The target is a DUF1987 domain-containing protein from a Bacteroidota bacterium.

Target sequence: MDVLKIEPTRHKAGVLLDPDNHYIEFTGFSLPEDAMAFFLPIINWLYEYSNHCKEYIAQGVHLKVNFKLSYYNSASYRAFLEMFHIFAKMQREGLKVTINWYYEAMDSSMQEGGKDLSDIAKIDINLIEIPEKHP

Starting nanobody, numbered sequentially along the chain: QVQLVESGGGLVRPGGSLRLSCAASGSTSSINMMGWYRQAPGKQRELVARIIIDDRTEYADSVKGRFTISRDNAKNAVYLQMNSLKPEDTAVYYCNAKTPAGSLSQYWGQGTQVTVSS

Predicted structure:
């Protein structure tokens, strides 16, 4: 499988899908103008990754997923939920999966979003508070 | 390299109104989200209102219906219209701006005092 990397823009999240290091990261702002065009390659990559799940379990792989978002719209939320279902399926099959969901202390909407995804998809996450930065 | 300057704070009686202004200068074309935060003595800073590049607005529950955030892209400015002010709104109000990198690339103003007292 190839690395999928998308540089962040004003409307598109930064994305890193690294199959060899078993690492997934989302950053920045997610409000793509065409959500299907943006997320379909990402979701297809995750489905292909999940096809190797038995091999990864045998190798003792630990999949790590970091959500470091400042904002996301409702279309992005639906895509994240589909990804969470994939993560949950791999975890039920025996893969070690850690999901870290970062939020600022002042951003209750971001914190609630992560908790809702975790509850709906039935997979535990780590809610990680980003320390306040002010001079 | 963005500088934020707040203005419009002051002393007002309960039920009064204030309009805060935040002027942005420097590399302002990269700003994705601007907002107002407040901090009362001994309390954590809290989000009051924010506006995203798609013009969506979000408000804290405690200010919904009383406060309105707006943006003037020509002036690179955001405003907070504060109506029906309460003593509980007393705080230093800070302007914040985030670039596409989000929390990793953000800027704060120096703050402006709002005091609501009889």
């Amino acid at each position: 499988m190839d690395v999928l990397k998308i540089e962040p823009t004003r409307h598109k999240a930064g994305v890193l899908l690294d199959p060899d290091n078993h690492y997934i990261e989302f950053t920045g702002f997610s409000l793509p103008e065409d959500a299907m065009a943006f997320f379909l390659p990402i979701i297809n990559w995750l489905y292909e990754y999940s096809n190797h799940c038995k091999e990864y379990i045998a190798q003792g792989v630990h999949l790590k997923v970091n959500f470091k978002l400042s904002y996301y719209n409702s279309a992005s939320y639906r895509a994240f939920l589909e990804m969470f279902h994939i993560f949950a399926k791999m975890q039920r099959e025996g893969l070690k999966v850690t999901i870290n969901w970062y939020y600022e202390a002042m951003d209750s909407s971001m914190q609630e979003g992560g908790k809702d995804l975790s509850d709906i998809a039935k997979i535990d996450i780590n809610l990680i508070e980003i320390p306040e930065k002010h001079p | 390299q963005v500088q934020l300057v707040e203005s419009g704070g002051g002393l007002v009686r309960p039920g009064g109104s204030l309009r805060l202004s935040c002027a942005a200068s420097g590399s302002t074309s990269s700003i994705n989200m601007m907002g107002w935060y407040r901090q009362a003595p001994g309390k954590q800073r809290e989000l009051v209102a924010r506006i995203i590049i798609d013009d969506r607005t979000e408000y804290a529950d405690s200010v919904k219906g009383r406060f309105t955030i707006s943006r003037d892209n020509a002036k690179n400015a955001v405003y907070l219209q504060m109506n029906s002010l309460k003593p509980e709104d007393t705080a230093v109000y800070y302007c914040n701006a985030k670039t596409p990198a989000g929390s990793l690339s953000q800027y704060w103003g120096q703050g402006t005092q709002v005091t609501v007292s009889s």

All structures and outcomes described here are computational predictions, not measurements.

The first step, S103A in CDR3, leaves the nanobody an equally good binder in the prediction. Ser103 hydrogen-bonds to the target's Glu104 and, through its backbone, to Ser70. Alanine keeps the backbone bond and still rests against Glu104. The side-chain bond is lost, but the binder's Gln106 forms one with Glu104, which may compensate. The starting design remains the template, the best design so far on which each step is built.

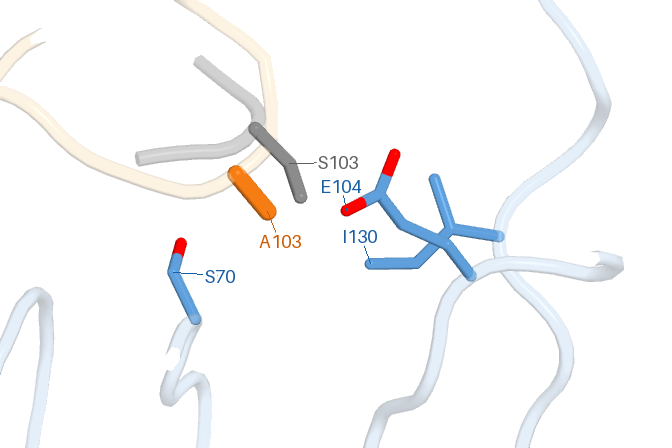
S103A, with the old side chain in gray, the new one in orange and the target's Ser70, Glu104 and Ile130 in blue. Only one of the repeated predictions is pictured each time, with dashes for its possible hydrogen bonds; the discussion ignores those that don't recur across predictions.

T99L, also in CDR3, is likely a wash. Threonine only grazes the target's Phe29, and the larger, more hydrophobic leucine does no more, which suggests that this side chain is poorly placed to use the ring. The template keeps Thr99.

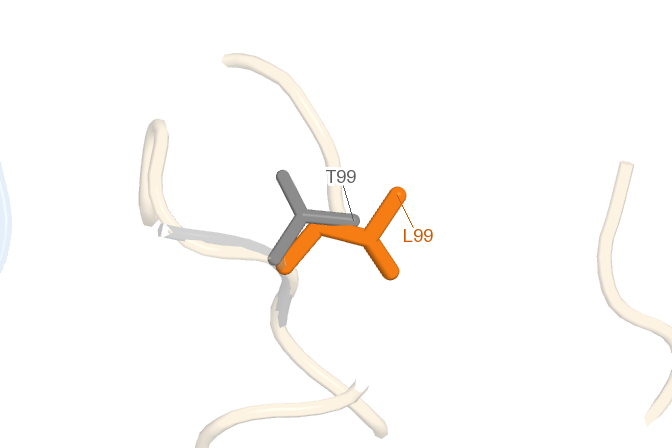
T99L, with no target residue near enough to be drawn.

When S29E is modeled in CDR1, the stability of the complex is essentially unaffected. Ser29 brushes the target's Arg10, while Glu29 makes a backbone hydrogen bond to it. The new carboxylate forms no salt bridge with the arginine, so its charge seems to go unused, and the mutation is not kept.

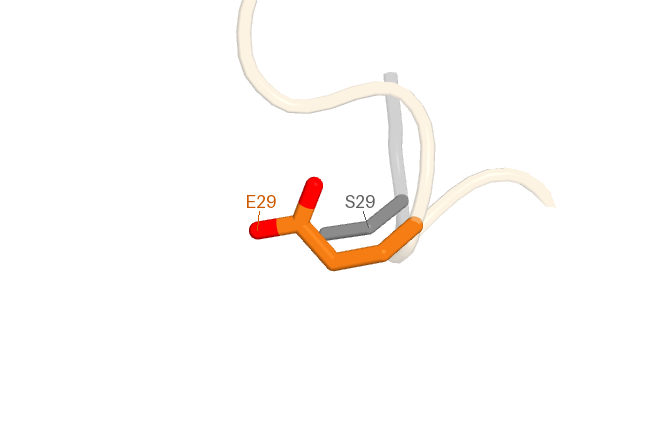
S29E, with no target residue close enough to show.

Engineered into the template, S29Q preserves predicted binding to the target. Glutamine turns serine's glancing contact with the target's Arg10 into the same backbone bond that glutamate makes. With charged and neutral replacements behaving alike, this side chain appears to matter little. Ser29 stays.

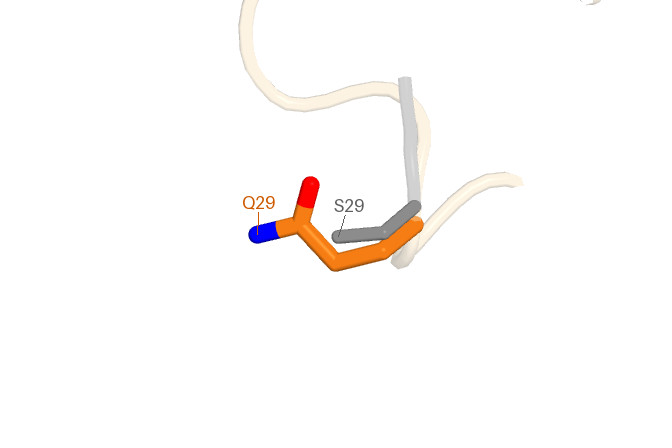
S29Q, with no target residue within drawing range.

M34V in CDR1 leaves the nanobody a stronger predicted binder. Neither methionine nor valine has a steady contact with the target. Elsewhere, the binder's Arg56 loses its hydrogen bond to the target's Tyr71, and the binder's Lys98 comes away from the target's Phe29, so the contacts do not explain the gain. An effect on how the loop sits is one possibility. M34V joins the template.

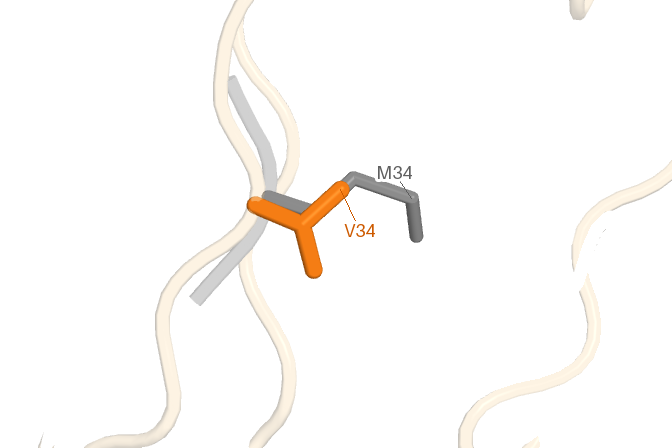
M34V, with no target residue near enough to appear.

N32L/T99N/S103L is likely a major setback. In the template, Asn32 of CDR1 hydrogen-bonds to both the backbone and the side chain of the target's Arg10, and lies against Arg10 and Phe29. Leucine keeps the packing but cannot make those bonds, and the binder's Ile31 and Pro100 also lose their hold on Arg10. Asn99 is as marginal as Thr99. Leu103 gives up serine's bond to Glu104 and packs against the target's Lys68, Leu69, Glu104 and Ile130. The losses around Arg10 are a plausible cause, though this step cannot separate the mutations. None is kept.

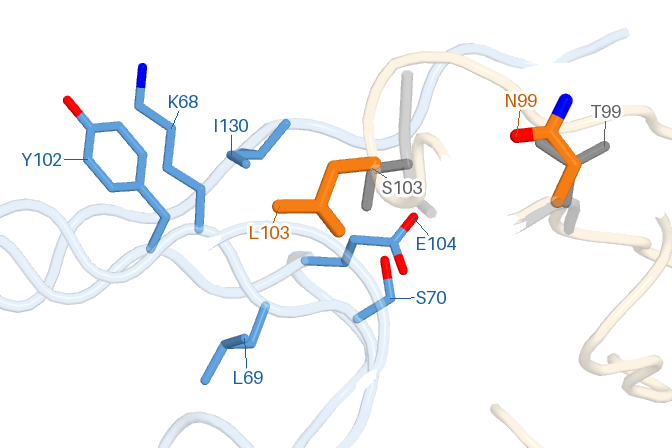
S103L and T99N, with the target's Lys68, Leu69, Ser70, Tyr102, Glu104 and Ile130.

When P100Y is modeled in CDR3, the complex is strongly destabilized. Pro100 rests on the target's Arg10, whereas tyrosine lies against Pro8 and Thr9 and hydrogen-bonds to the Pro8 backbone. The binder's Met33 and Leu104 also gain contacts, with the target's Tyr71 and Phe29 respectively. These additions may not repay the lost Arg10 contact, or the rigid ring may fit poorly. The template keeps Pro100.

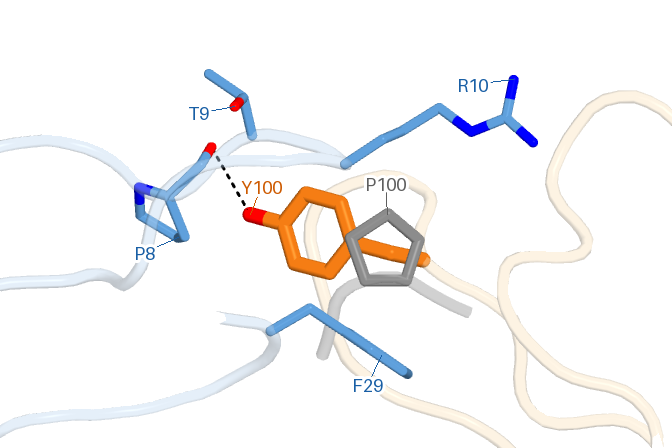
P100Y, with the target's Pro8, Thr9, Arg10 and Phe29.

Built into the template, D54E/R56G/Q106E greatly loosens predicted binding. In CDR2, Glu54 trades aspartate's packing on the target's Leu31 for a hydrogen bond to His11, and Gly56 loses arginine's faint contact with Tyr71. In CDR3, Glu106 puts a negative charge beside the target's Glu104, where a neutral glutamine made light contact. Repulsion is a reasonable suspect, but lost packing or added flexibility from glycine could contribute. The template is unchanged.

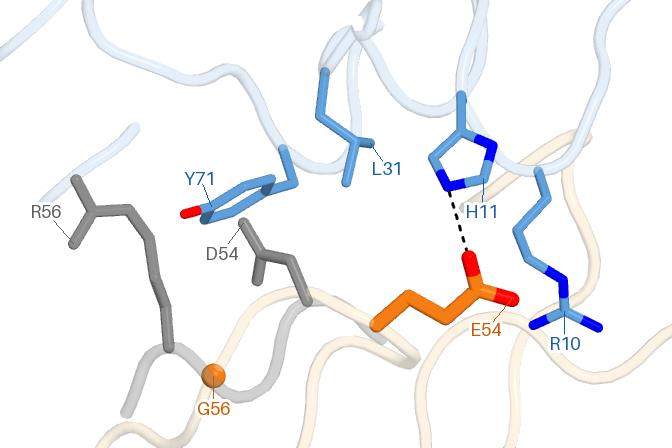
D54E and R56G, with the target's Arg10, His11, Leu31 and Tyr71.

N32D leaves the nanobody a far weaker predicted binder. An aspartate beside the target's Arg10 looks attractive on charge alone, yet the variant cannot be placed reliably on the target, so its contacts are unknown. Asparagine's amide both donates and accepts hydrogen bonds, while a carboxylate only accepts. The bond from Asn32 to the Arg10 backbone may well need that donor. Asn32 stays.

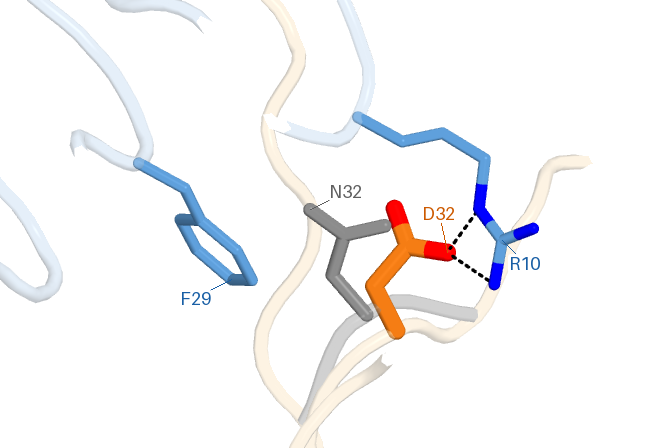
N32D, with the target's Arg10 and Phe29.

N32L/S103L/L104S is likely a severe setback. No dependable binding geometry emerges, so only the old contacts can be read. The mutations remove the Asn32 amide that holds the target's Arg10 and the Ser103 hydroxyl that bonds to its Glu104, while the binder's Leu104 has no steady contact to lose. The result fits a need for Asn32 without isolating it, and the set is dropped.

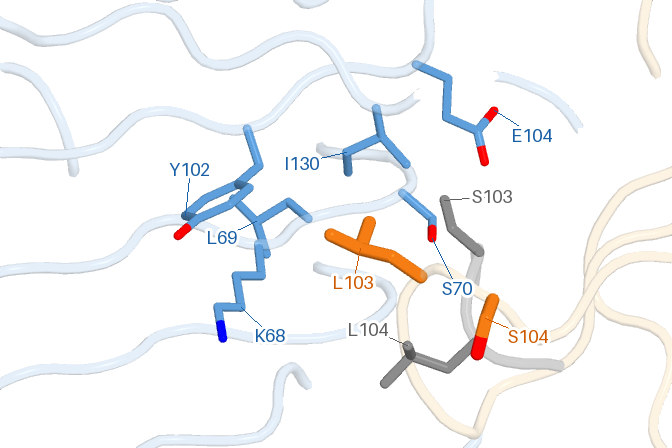
S103L and L104S, with the target's Lys68, Leu69, Ser70, Tyr102, Glu104 and Ile130.

When S30D/N32D/P100M is modeled, the complex is greatly destabilized. All three original residues meet the target's Arg10, Ser30 only lightly, and the variant's position is too uncertain to assign new contacts. Because N32D is very damaging alone, the step says little about Asp30 or Met100. Nothing is carried forward.

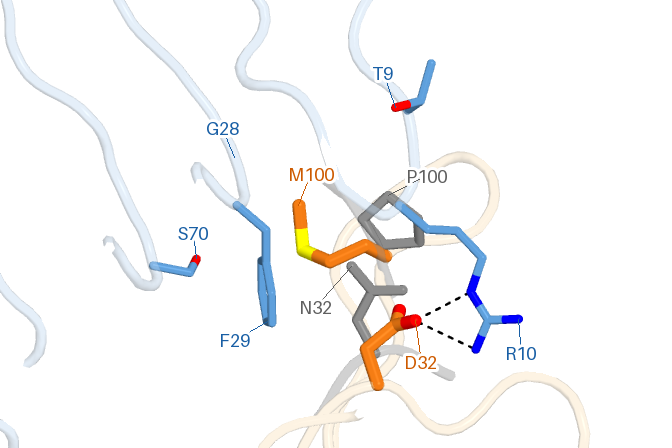
N32D and P100M, with the target's Thr9, Arg10, Gly28, Phe29 and Ser70.

Introduced into the template, I52R/I53N/K98G sharply loosens predicted binding. In CDR2, Ile52 leans on the target's Tyr71, and Ile53 on its Arg10, His11 and Leu31. In CDR3, Lys98 forms a salt bridge with the target's Glu104. The variant finds no convincing orientation, perhaps because it gives up hydrophobic packing and a charge pair at once. Each mutation's share is unknown, and the template stands.

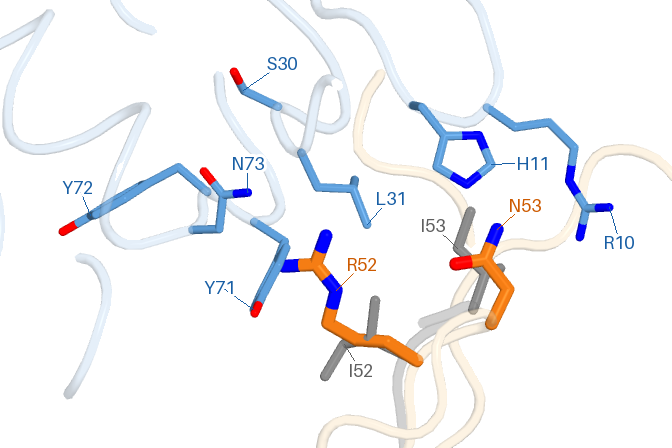
I52R and I53N laid onto the earlier design's pose, with target residues including Arg10, His11, Leu31 and Tyr71.

I31T/I52V/S103F leaves the nanobody a stronger binder in the prediction. Thr31 keeps isoleucine's backbone bond to the target's Arg10, and Val52 still meets Tyr71. Phe103 exchanges serine's hydrogen bonds for packing against the target's Lys68, Leu69, Tyr102 and Ile130, strand residues whose aliphatic and aromatic parts should suit a phenyl ring. The binder's Ser29 loses a backbone bond to Arg10. The new packing is a plausible source of the gain, but no mutation is tested alone, and all three enter the template together.

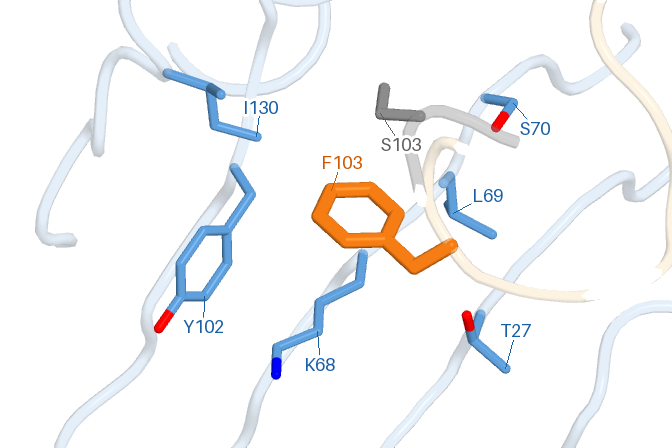
S103F, with the old binder laid onto the new pose and the target's Thr27, Lys68, Leu69, Ser70, Tyr102 and Ile130.

N32L, on its own, is likely a large setback. Where Asn32 bonds to the target's Arg10 and nestles against Phe29, leucine makes no lasting contact, and the binder's neighboring Thr31 loses its backbone bond to Arg10. Both a hydrophobic and an acidic replacement have now failed in isolation, which points to a need for the amide itself. The template keeps Asn32.

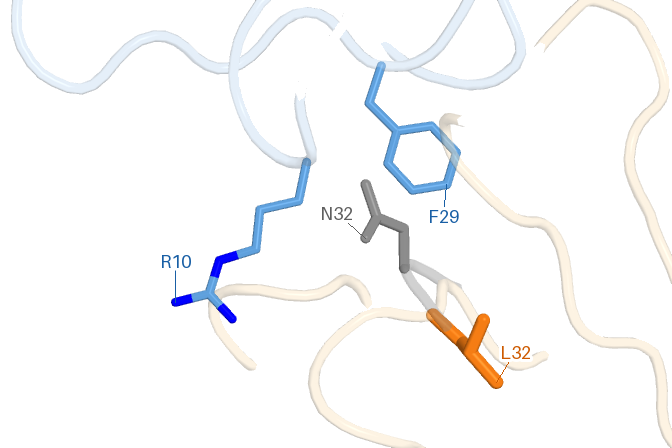
N32L, with the target's Arg10 and Phe29.

When P100L is modeled, the complex is stabilized. Leucine retains proline's contact with the target's Arg10 and extends over Pro8 and Thr9. In the framework, Trp108 gains a hydrogen bond to the backbone of the target's Lys133 and contact with Pro135. Tyrosine at position 100, tried on an earlier template, also reaches Pro8 and Thr9 but leaves Arg10, so the smaller aliphatic side chain may do better by covering all three. P100L is kept.

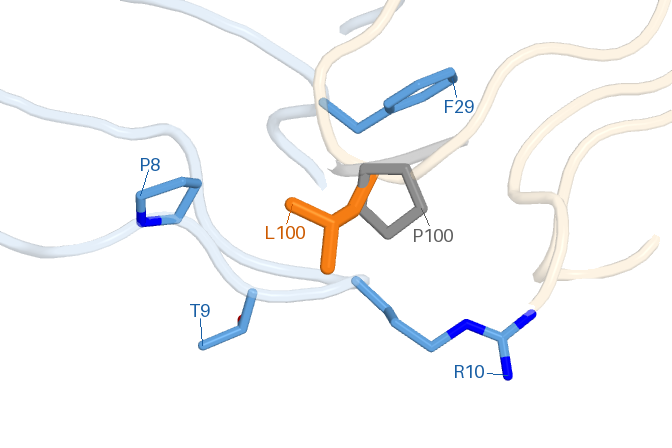
P100L, with the target's Pro8, Thr9, Arg10 and Phe29.

The best design overall carries I31T/M34V/I52V/P100L/S103F. It is predicted to bind far better than the starting nanobody, with a confidently modeled interface.

Final sequence: QVQLVESGGGLVRPGGSLRLSCAASGSTSSTNMVGWYRQAPGKQRELVARIVIDDRTEYADSVKGRFTISRDNAKNAVYLQMNSLKPEDTAVYYCNAKTLAGFLSQYWGQGTQVTVSS

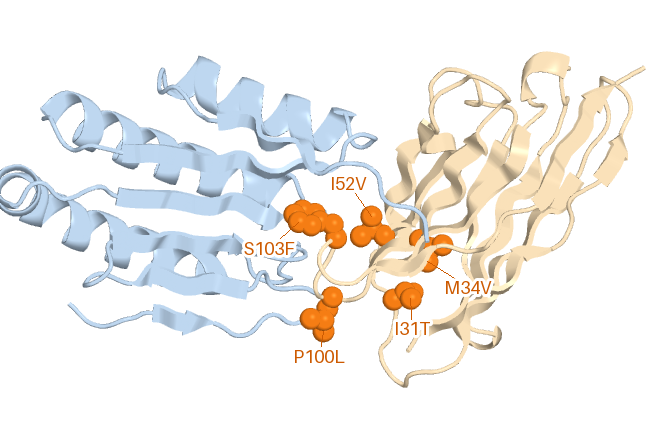
The whole final complex, with the target in pale blue, the binder in pale orange and side chains that differ from the start as orange spheres.

The predictions favor a binder that surrounds the target's Arg10 with neutral hydrogen-bonding groups and aliphatic packing. Asn32 is the clearest requirement, supported by the backbone of residue 31, by Ile53 and by a leucine at position 100 that spans the target's Pro8 to Arg10. The best design also has phenylalanine at 103 against the target's Lys68, Leu69 and Ile130, and a small hydrophobe at 52 against its Tyr71, although these arrive together with Thr31. Valine is favored over methionine at 34 without a direct contact, while the single mutations at 29 and 99 make little difference.

Around these positions, the final model pairs the binder's Lys98, Arg50 and Arg45 with the target's Glu104, Asp107 and Glu132 respectively, and sets framework Tyr37 and Trp108 against the target's Met106. None of those contacts is tested individually. The predictions argue most directly against aspartate or leucine at 32 and tyrosine at 100. On the weaker evidence of combined mutations, they also discourage an acid at 106 beside the target's Glu104, polar replacements at 52 and 53, and the loss of Lys98.